# Fitting an antibody to a multi-ubiquitin domain-containing protein

The starting design is an antibody Fv set against a multi-ubiquitin domain-containing protein from Nitrososphaera viennensis, with its heavy chain supplying most of the contacts.

Target sequence: MVDLTRVTKEKMVFVNGKETPIIEESLTAEEVLERAGFAPTEYALYFSNDSKEKPVKDDKKILKIENGMKLEAVLKKPRDQ

Starting design: VH: QVQLVQSGAEVKKPGSSVKVSCKASGGTFSSGLISWVRQAPGQGLEWMGWIFATFNFANYAQKFQGRVIITADESSNTAYMELNSLKSEDTAVYYCAKPLLYRKDGRILPAYGAFDIWGQGTMVTVSS VL: DIVLTQTPLSLPVSLGDQASISCRSSQSLLFSSGNTYLHWYLQKPGQSPKLLIYKASNRVSGVPDRFSGSGSGTDFTLKISRVEAEDLGVYFCSQGNYGGPITFGAGTKLELK

A model of the two together, with the target as the first chain:
Amino acid sequence: MVDLTRVTKEKMVFVNGKETPIIEESLTAEEVLERAGFAPTEYALYFSNDSKEKPVKDDKKILKIENGMKLEAVLKKPRDQ
Amino acid sequence: QVQLVQSGAEVKKPGSSVKVSCKASGGTFSSGLISWVRQAPGQGLEWMGWIFATFNFANYAQKFQGRVIITADESSNTAYMELNSLKSEDTAVYYCAKPLLYRKDGRILPAYGAFDIWGQGTMVTVSS
Amino acid sequence: DIVLTQTPLSLPVSLGDQASISCRSSQSLLFSSGNTYLHWYLQKPGQSPKLLIYKASNRVSGVPDRFSGSGSGTDFTLKISRVEAEDLGVYFCSQGNYGGPITFGAGTKLELK
Repeated sequence: MVDLTRVTKEKMVFVNGKETPIIEESLTAEEVLERAGFAPTEYALYFSNDSKEKPVKDDKKILKIENGMKLEAVLKKPRDQ
Repeated sequence: QVQLVQSGAEVKKPGSSVKVSCKASGGTFSSGLISWVRQAPGQGLEWMGWIFATFNFANYAQKFQGRVIITADESSNTAYMELNSLKSEDTAVYYCAKPLLYRKDGRILPAYGAFDIWGQGTMVTVSS
Repeated sequence: DIVLTQTPLSLPVSLGDQASISCRSSQSLLFSSGNTYLHWYLQKPGQSPKLLIYKASNRVSGVPDRFSGSGSGTDFTLKISRVEAEDLGVYFCSQGNYGGPITFGAGTKLELK
């Protein structure tokens, strides 16, 4: 009767509309970007319904993953002109 | 303890298809990635693809894109790998495998590329 | 695809020897998260692969402590401090990435002299 399996619930998130399945309960913004194929050194992660273009706070902080989350990966601003 | 039990060996002609099954027993596999990995006689291992069973969402290695179809049926705890347009080079043992899950900082995480549970393997022989 | 190059391809030993096997990656395996998904397996003839080490240096439960993994970035090593008969077989490394394909080294055959 001991736990024979550790069942994690599979979830689907969307990064720039790209289907990104995740089994972890939580990830950092950097980890989400890497999963979707975006370099965290080049991209910042946003919630899609956020009309302000501020990133998900602190790339190292844990983001709780919920099924159906819609996120955007956006190039980080400062380019040396 | 979860075990992965695969369908039996198959002998196929070039140009045909094979569908190998992988059934989880002693637990479920629907909460984890299932990968398919093959090994030709005397050769190394080749990853073919994986599936998120809940969504029937599969990713394939580029080498197999267009020839392999990986599916899952959660109600029967079974994953399937179908390889089409078989060639003699497809003669191999085909494995299904599950990733290791580990705990870090209160989280349960997969170790991507680390498979701690393997099926027994299914020999597929392609010959005229 | 990330190529994993193992050396040597064959490693003859006597029982009780220390053995050292190298795996070199064509790209750094250090993610910005600090994760390195580089792993080691032993495959004995007629058997499925057995995972020994995950994430460069973590022993799987039940694997003897004579097995150790080390390395970072592109260069990784598996060491066996005292080879026993049950350790003979083919060792290979693998790397994983959620977004990219999983790849394997070609293997190192650990065999008696």

Antibody residues carry H: or L: for the heavy or light chain and are numbered sequentially along each; unprefixed residues belong to the target. CDR-H2 covers E10 through M12 and the strand around P21. CDR-H3 reaches E24, E31 and R35, while the light chain meets the helix bearing E34 and R35. Every structure and effect on binding here is computed, a judgment from a predicted interface rather than a measurement.

## The aromatic contacts and CDR-H3

What happens with H:F57S/H:I108N/L:Y98K, spread over three loops? Predicted binding is far weaker. Originally, H:F57 lies against E19 and P21, H:I108 against T8, and L:Y98 against P21 and R35, also hydrogen-bonding to the P21 backbone. The variant cannot be placed reliably. Trading so much nonpolar surface for polar groups may be responsible, but no single replacement can be blamed.

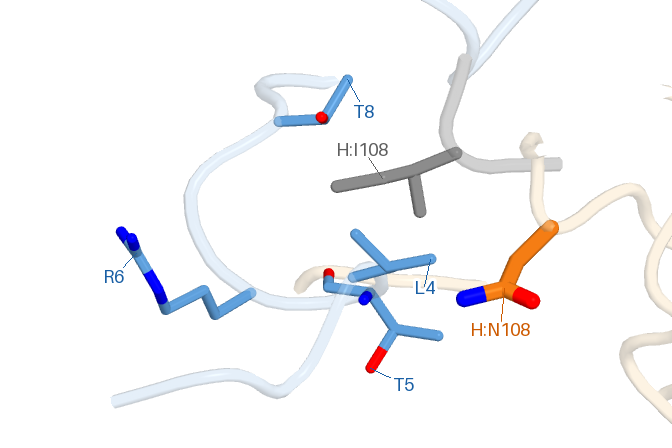
H:I108N near target L4, T5, R6 and T8, with the old side chain gray, the new one orange and target residues blue. In every panel, a dashed line is a polar contact in that particular model; the discussion ignores those that don't recur across predictions.

How does H:Y112Q fare alone in CDR-H3? It scores below the starting design. The tyrosine hydrogen-bonds to E24 and R35 and rests against R35, whereas the glutamine variant has no dependable pose. In these surroundings, the shorter side chain apparently cannot stand in for the ring.

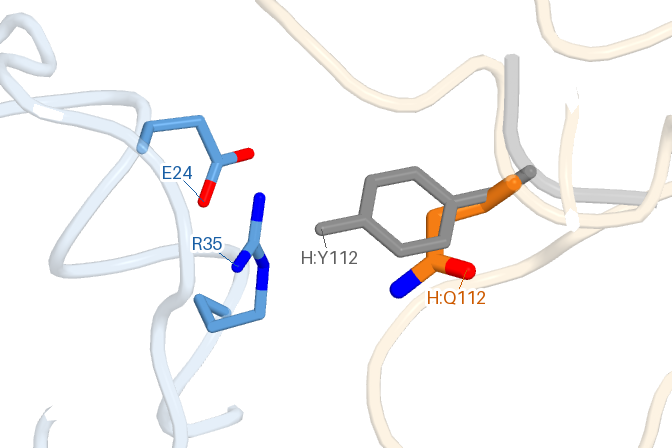
H:Y112Q with target E24 and R35.

Does H:L109K, in the same loop, make a difference? The modelled interface is about as good as before. Lysine keeps leucine's contact with E24 and adds a salt bridge to E31, while L:S33 gains hydrogen bonds to E34. However, H:R107 leaves I62 and H:Y112 loses its bond to E24, so gains and losses may cancel. The starting design stays.

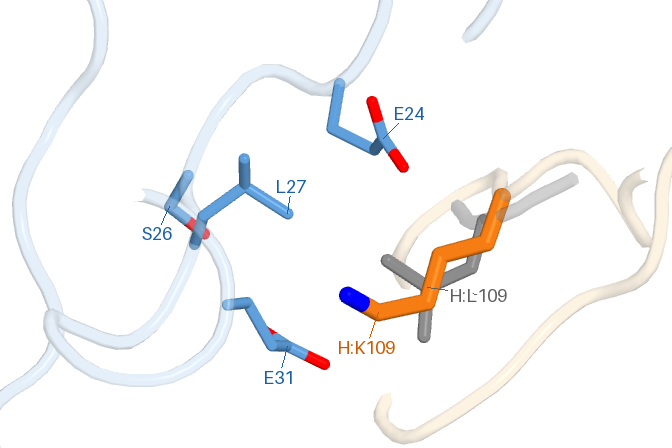
H:L109K beside target E24, S26, L27 and E31.

What about H:G27S/H:F57Y/H:R103K, one in each heavy-chain CDR? Predicted binding hardly moves, and the set is dropped. H:27 and H:103 have no lasting target contact before or after. Tyrosine at H:57 preserves the packing on E19 and P21 and adds M12, suggesting that either ring fits.

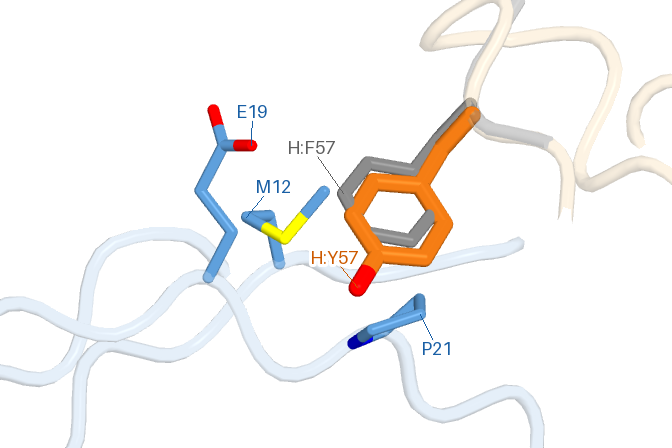
H:F57Y with target M12, E19 and P21.

Where does H:P110S/H:Y112P/L:S32G lead? The modelled interface improves, making this the running best. H:P110 lay against I23 and E24; serine hydrogen-bonds to E24 through both backbone and side chain. Unlike proline, it has a backbone NH to donate, a plausible advantage beside an acid, and H:W50 also settles onto P21. The gain comes despite H:P112 giving up the tyrosine's contacts, L:G32 losing serine's bond to E34, and L:Y98 losing its bond to P21. Credit belongs to the set.

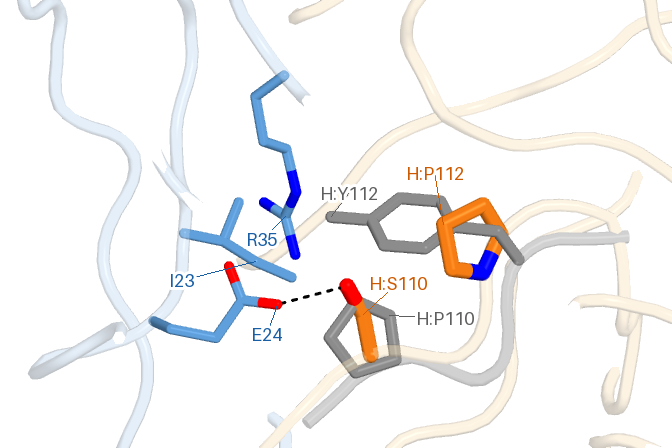
H:P110S and H:Y112P near target I23, E24 and R35.

## CDR-H2 and the surrounding loops

How does the design respond to H:F55I/H:L101F/H:R107G? It scores far below the running best, with no trustworthy pose. Beforehand, H:F55 covers E10, K11 and M12, H:L101 meets L4 and T5, and H:R107 pairs with E31 while leaning on I62. Glycine can supply neither arginine's charge nor its reach, though the reshaped hydrophobic side chains could matter as well.

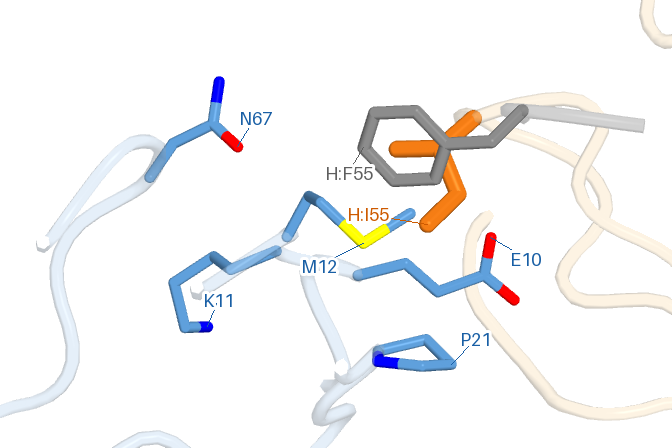
H:F55I among target E10, K11, M12, P21 and N67.

Does H:T28I in CDR-H1 change anything? Predicted binding is essentially unchanged. Threonine only grazes T5, and isoleucine packs against it, but this small contact seems to count for little. Threonine stays.

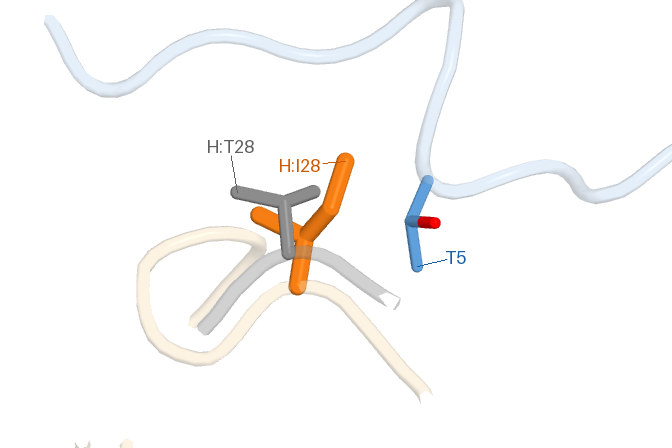
H:T28I next to target T5.

What follows from H:T54A/H:F55M/H:R107F? The modelled interface deteriorates sharply, and the pose becomes uncertain. Alanine lacks the hydroxyl with which H:T54 bonds to E10, methionine replaces the flat ring over E10 through M12, and phenylalanine cannot form a salt bridge with E31. Both sets that replace H:F55 and H:R107 fare badly, suggesting that at least one of these residues matters.

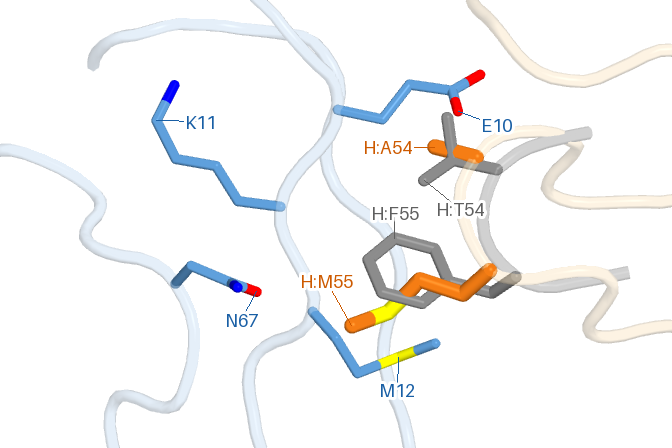
H:F55M and H:T54A with target E10, K11, M12 and N67.

And H:A53P/H:L109T/L:F31Y? This set scores level with the running best and is left behind. Proline loses alanine's backbone bond to E10, and tyrosine at L:31 only skims E34, where phenylalanine packed. Threonine hydrogen-bonds to E24, which leucine scarcely reached. Elsewhere, H:K104 pairs with E31 as contacts with P21 and I22 are lost, apparently an even trade.

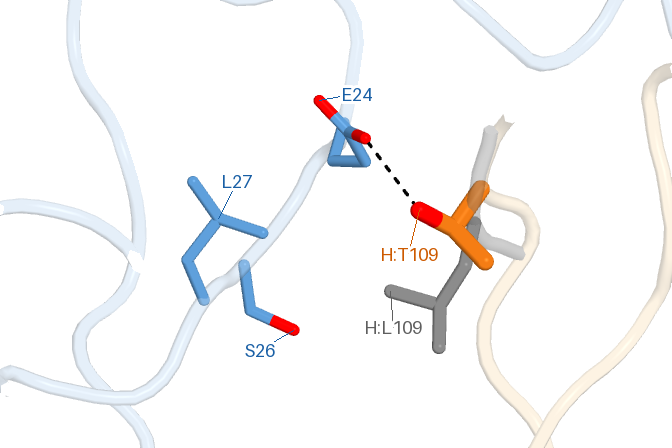
H:L109T near target E24, S26 and L27.

What comes of H:T54E/H:S110A/L:Y98V? Predicted binding is weaker. Glutamate keeps the backbone bond to E10 but loses threonine's side-chain bond and puts negative charge beside negative charge. H:A110 packs on I23 and holds E24 through its backbone, without serine's hydroxyl bond. L:V98 keeps the R35 contact and adds E34. Repulsion at E10 is a plausible cause, though it is not isolated.

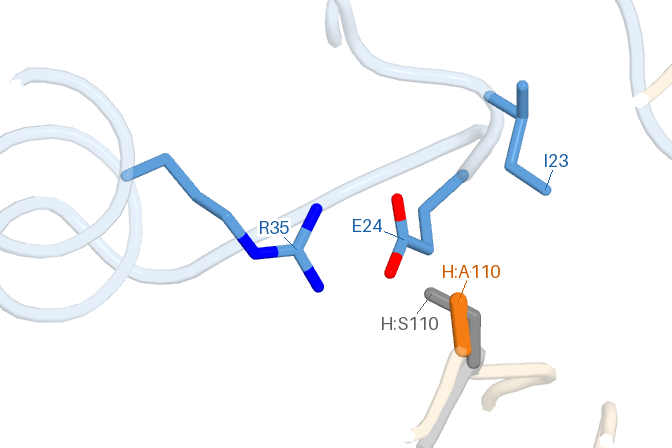
H:S110A with target I23, E24 and R35.

How does H:G32R/H:T54N/L:G99M compare? There is no clear change in predicted binding, so the running best stands. Both glycines had only glancing contacts; arginine now bonds to the T8 backbone and lies against E10, while methionine covers R35, A36 and G37. Some packing on T5, P21 and I22 disappears. Neutral H:N54 also lacks the side-chain bond to E10, which fits the idea that glutamate's charge was the greater problem.

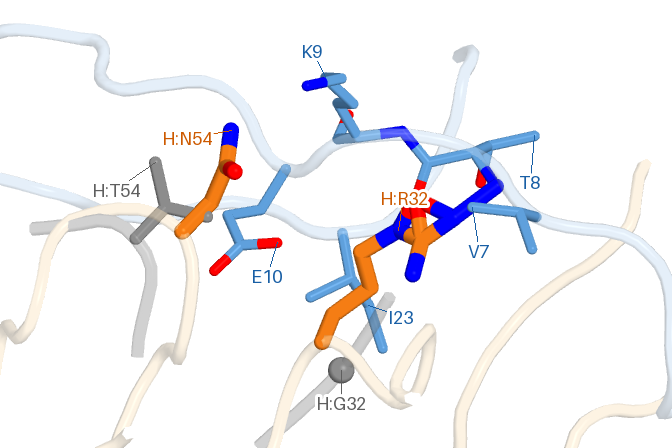
H:G32R and H:T54N near target V7, T8, K9, E10 and I23.

## CDR-H3 and the light-chain loops

What does H:P112Q do by itself? Predicted binding is stronger, and this becomes the running best. Neither residue touches the target consistently, so contacts do not explain the gain; releasing proline's constraint on the loop might. Glutamine scored below tyrosine in the starting design, but here both its surroundings and the residue it replaces are different.

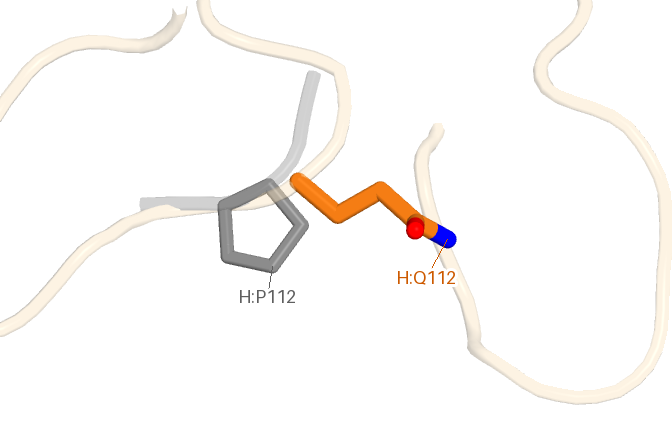
H:P112Q, with no target residue close enough to be drawn.

How about L:F31L/L:Y98P/L:G99N, in CDR-L1 and CDR-L3? The variant scores above the running best and takes its place. Leucine packs against E34, where phenylalanine had merely brushed P40. Proline stays against R35, though tyrosine's hydrogen bond there and its E34 contact are gone. Asparagine bonds to K18 and rests on G37, where glycine made no lasting contact. H:Q112 now meets R35 and the L:G32 backbone bonds to E34, while H:S110 loses its side-chain bond to E24. Together, the replacements seem to seat the light chain better along the helix.

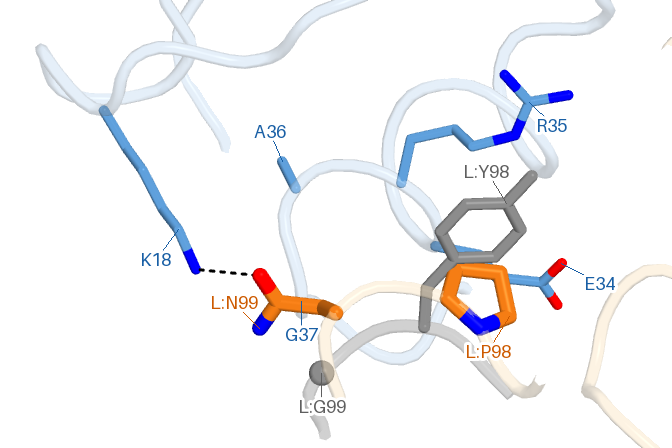
L:Y98P and L:G99N with target K18, E34, R35, A36 and G37.

Does H:T28I/H:S110L/L:G32S shift the balance? The modelled interface holds about steady, and the set is not kept. Isoleucine adds a contact with R6, L:S32 adds one with P40, and L:P98 moves from R35 to E34. H:L110 retains serine's I23 packing and backbone bond to E24, suggesting that the backbone matters more here than the hydroxyl.

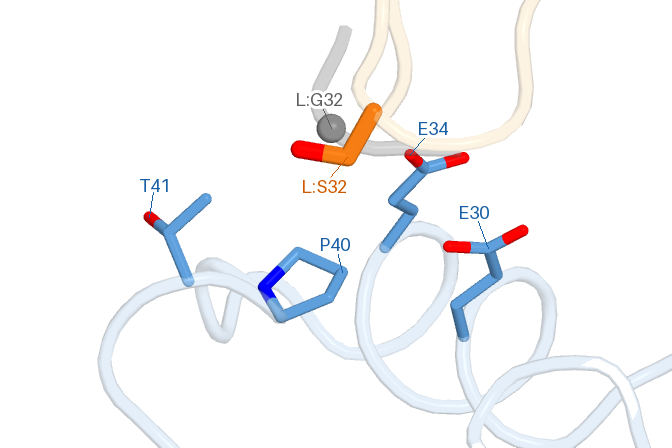
L:G32S near target E30, E34, P40 and T41.

What is the effect of H:L109I/H:Q112P/L:P98Y? It scores below the running best. Isoleucine, like leucine, only skirts the target. H:P112 loses glutamine's contact with R35, while L:Y98 keeps its own and adds a hydrogen bond, and H:S110 regains its side-chain bond to E24. The drop despite extra bonds agrees with the earlier preference for glutamine over proline at H:112, although the other replacements may contribute.

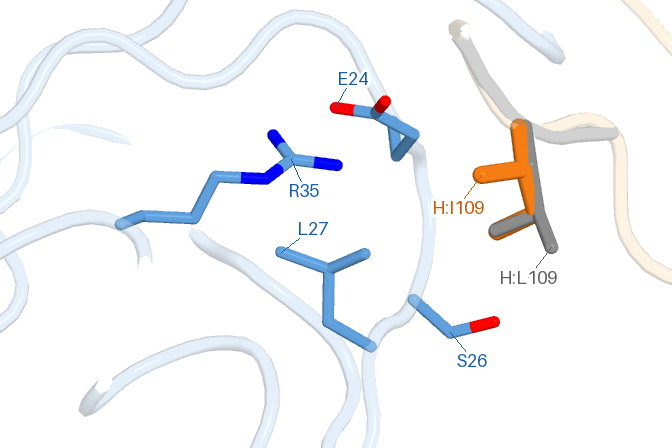
H:L109I beside target E24, S26, L27 and R35.

How does H:L109F/H:S110D/L:S33F turn out? Predicted binding is much weaker. H:F109 packs on E24 more than leucine did, and H:D110 keeps serine's contacts but brings an acid close to E24. L:F33 exchanges serine's backbone and side-chain bonds to E34 for packing on E30. Charge repulsion and the lost bonds could each outweigh new heavy-chain contacts with T8, I23 and S26.

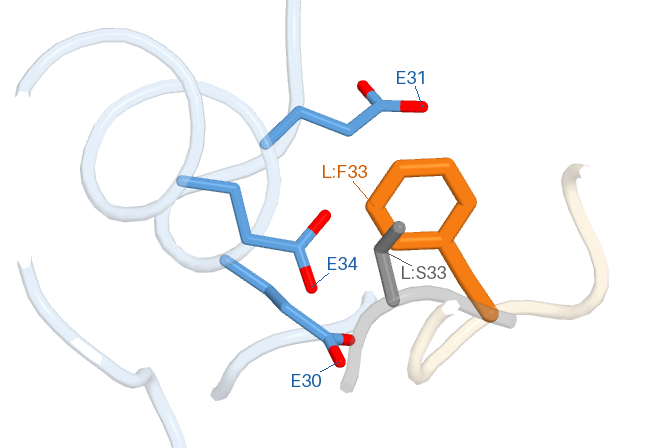
L:S33F with target E30, E31 and E34.

What does L:G32S do alone? It scores about the same as the running best, which is retained. Serine preserves glycine's backbone bond to E34 and adds packing on P40, while H:S31 slips off T5. Either small residue appears to serve.

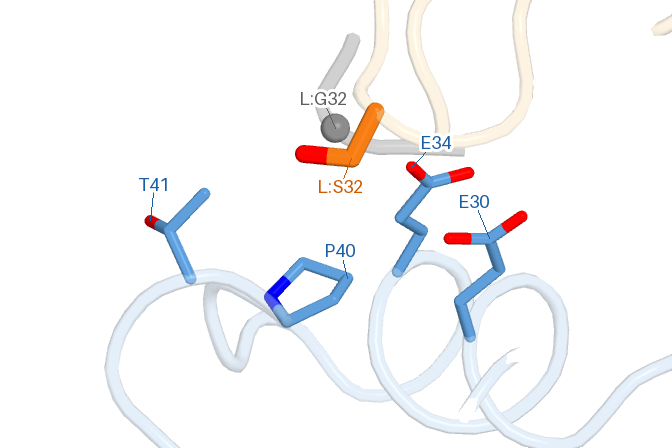
L:G32S beside target E30, E34, P40 and T41.

## What the target wants

The best design overall carries H:P110S/H:Y112Q/L:F31L/L:S32G/L:Y98P/L:G99N. Its predicted binding is far stronger than the start's, with moderate confidence in the modelled interface.

Final design: VH: QVQLVQSGAEVKKPGSSVKVSCKASGGTFSSGLISWVRQAPGQGLEWMGWIFATFNFANYAQKFQGRVIITADESSNTAYMELNSLKSEDTAVYYCAKPLLYRKDGRILSAQGAFDIWGQGTMVTVSS VL: DIVLTQTPLSLPVSLGDQASISCRSSQSLLLGSGNTYLHWYLQKPGQSPKLLIYKASNRVSGVPDRFSGSGSGTDFTLKISRVEAEDLGVYFCSQGNPNGPITFGAGTKLELK

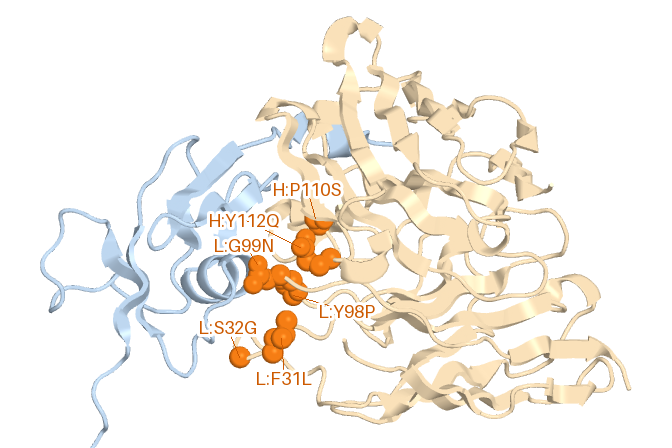
The whole final complex, with the target pale blue, the binder pale orange and side chains that differ from the start as orange spheres.

The predictions favor an aromatic CDR-H2 surface, with H:W50, H:F52, H:F55 and H:F57 spanning E10 through M12 and E19 through I23, and a neutral polar residue at H:54 beside E10. In CDR-H3, they favor keeping H:L101 against L4 and T5, H:R107 paired with E31, a backbone at H:110 able to bond to E24, and glutamine over proline at H:112. On the light chain, they favor small residues at L:32 and L:33 that hydrogen-bond to E34, along with the combination of L:L31, L:P98 and L:N99 facing E34, R35 and K18.

They disfavor sets that place acids beside E10 or E24, put a bulky ring at L:33, replace H:F55 and H:R107 together, or exchange several hydrophobic contacts for polar ones. These warnings come from combined replacements, so individual blame remains uncertain. Extra contacts at H:28 or H:109 bring no clear predicted benefit.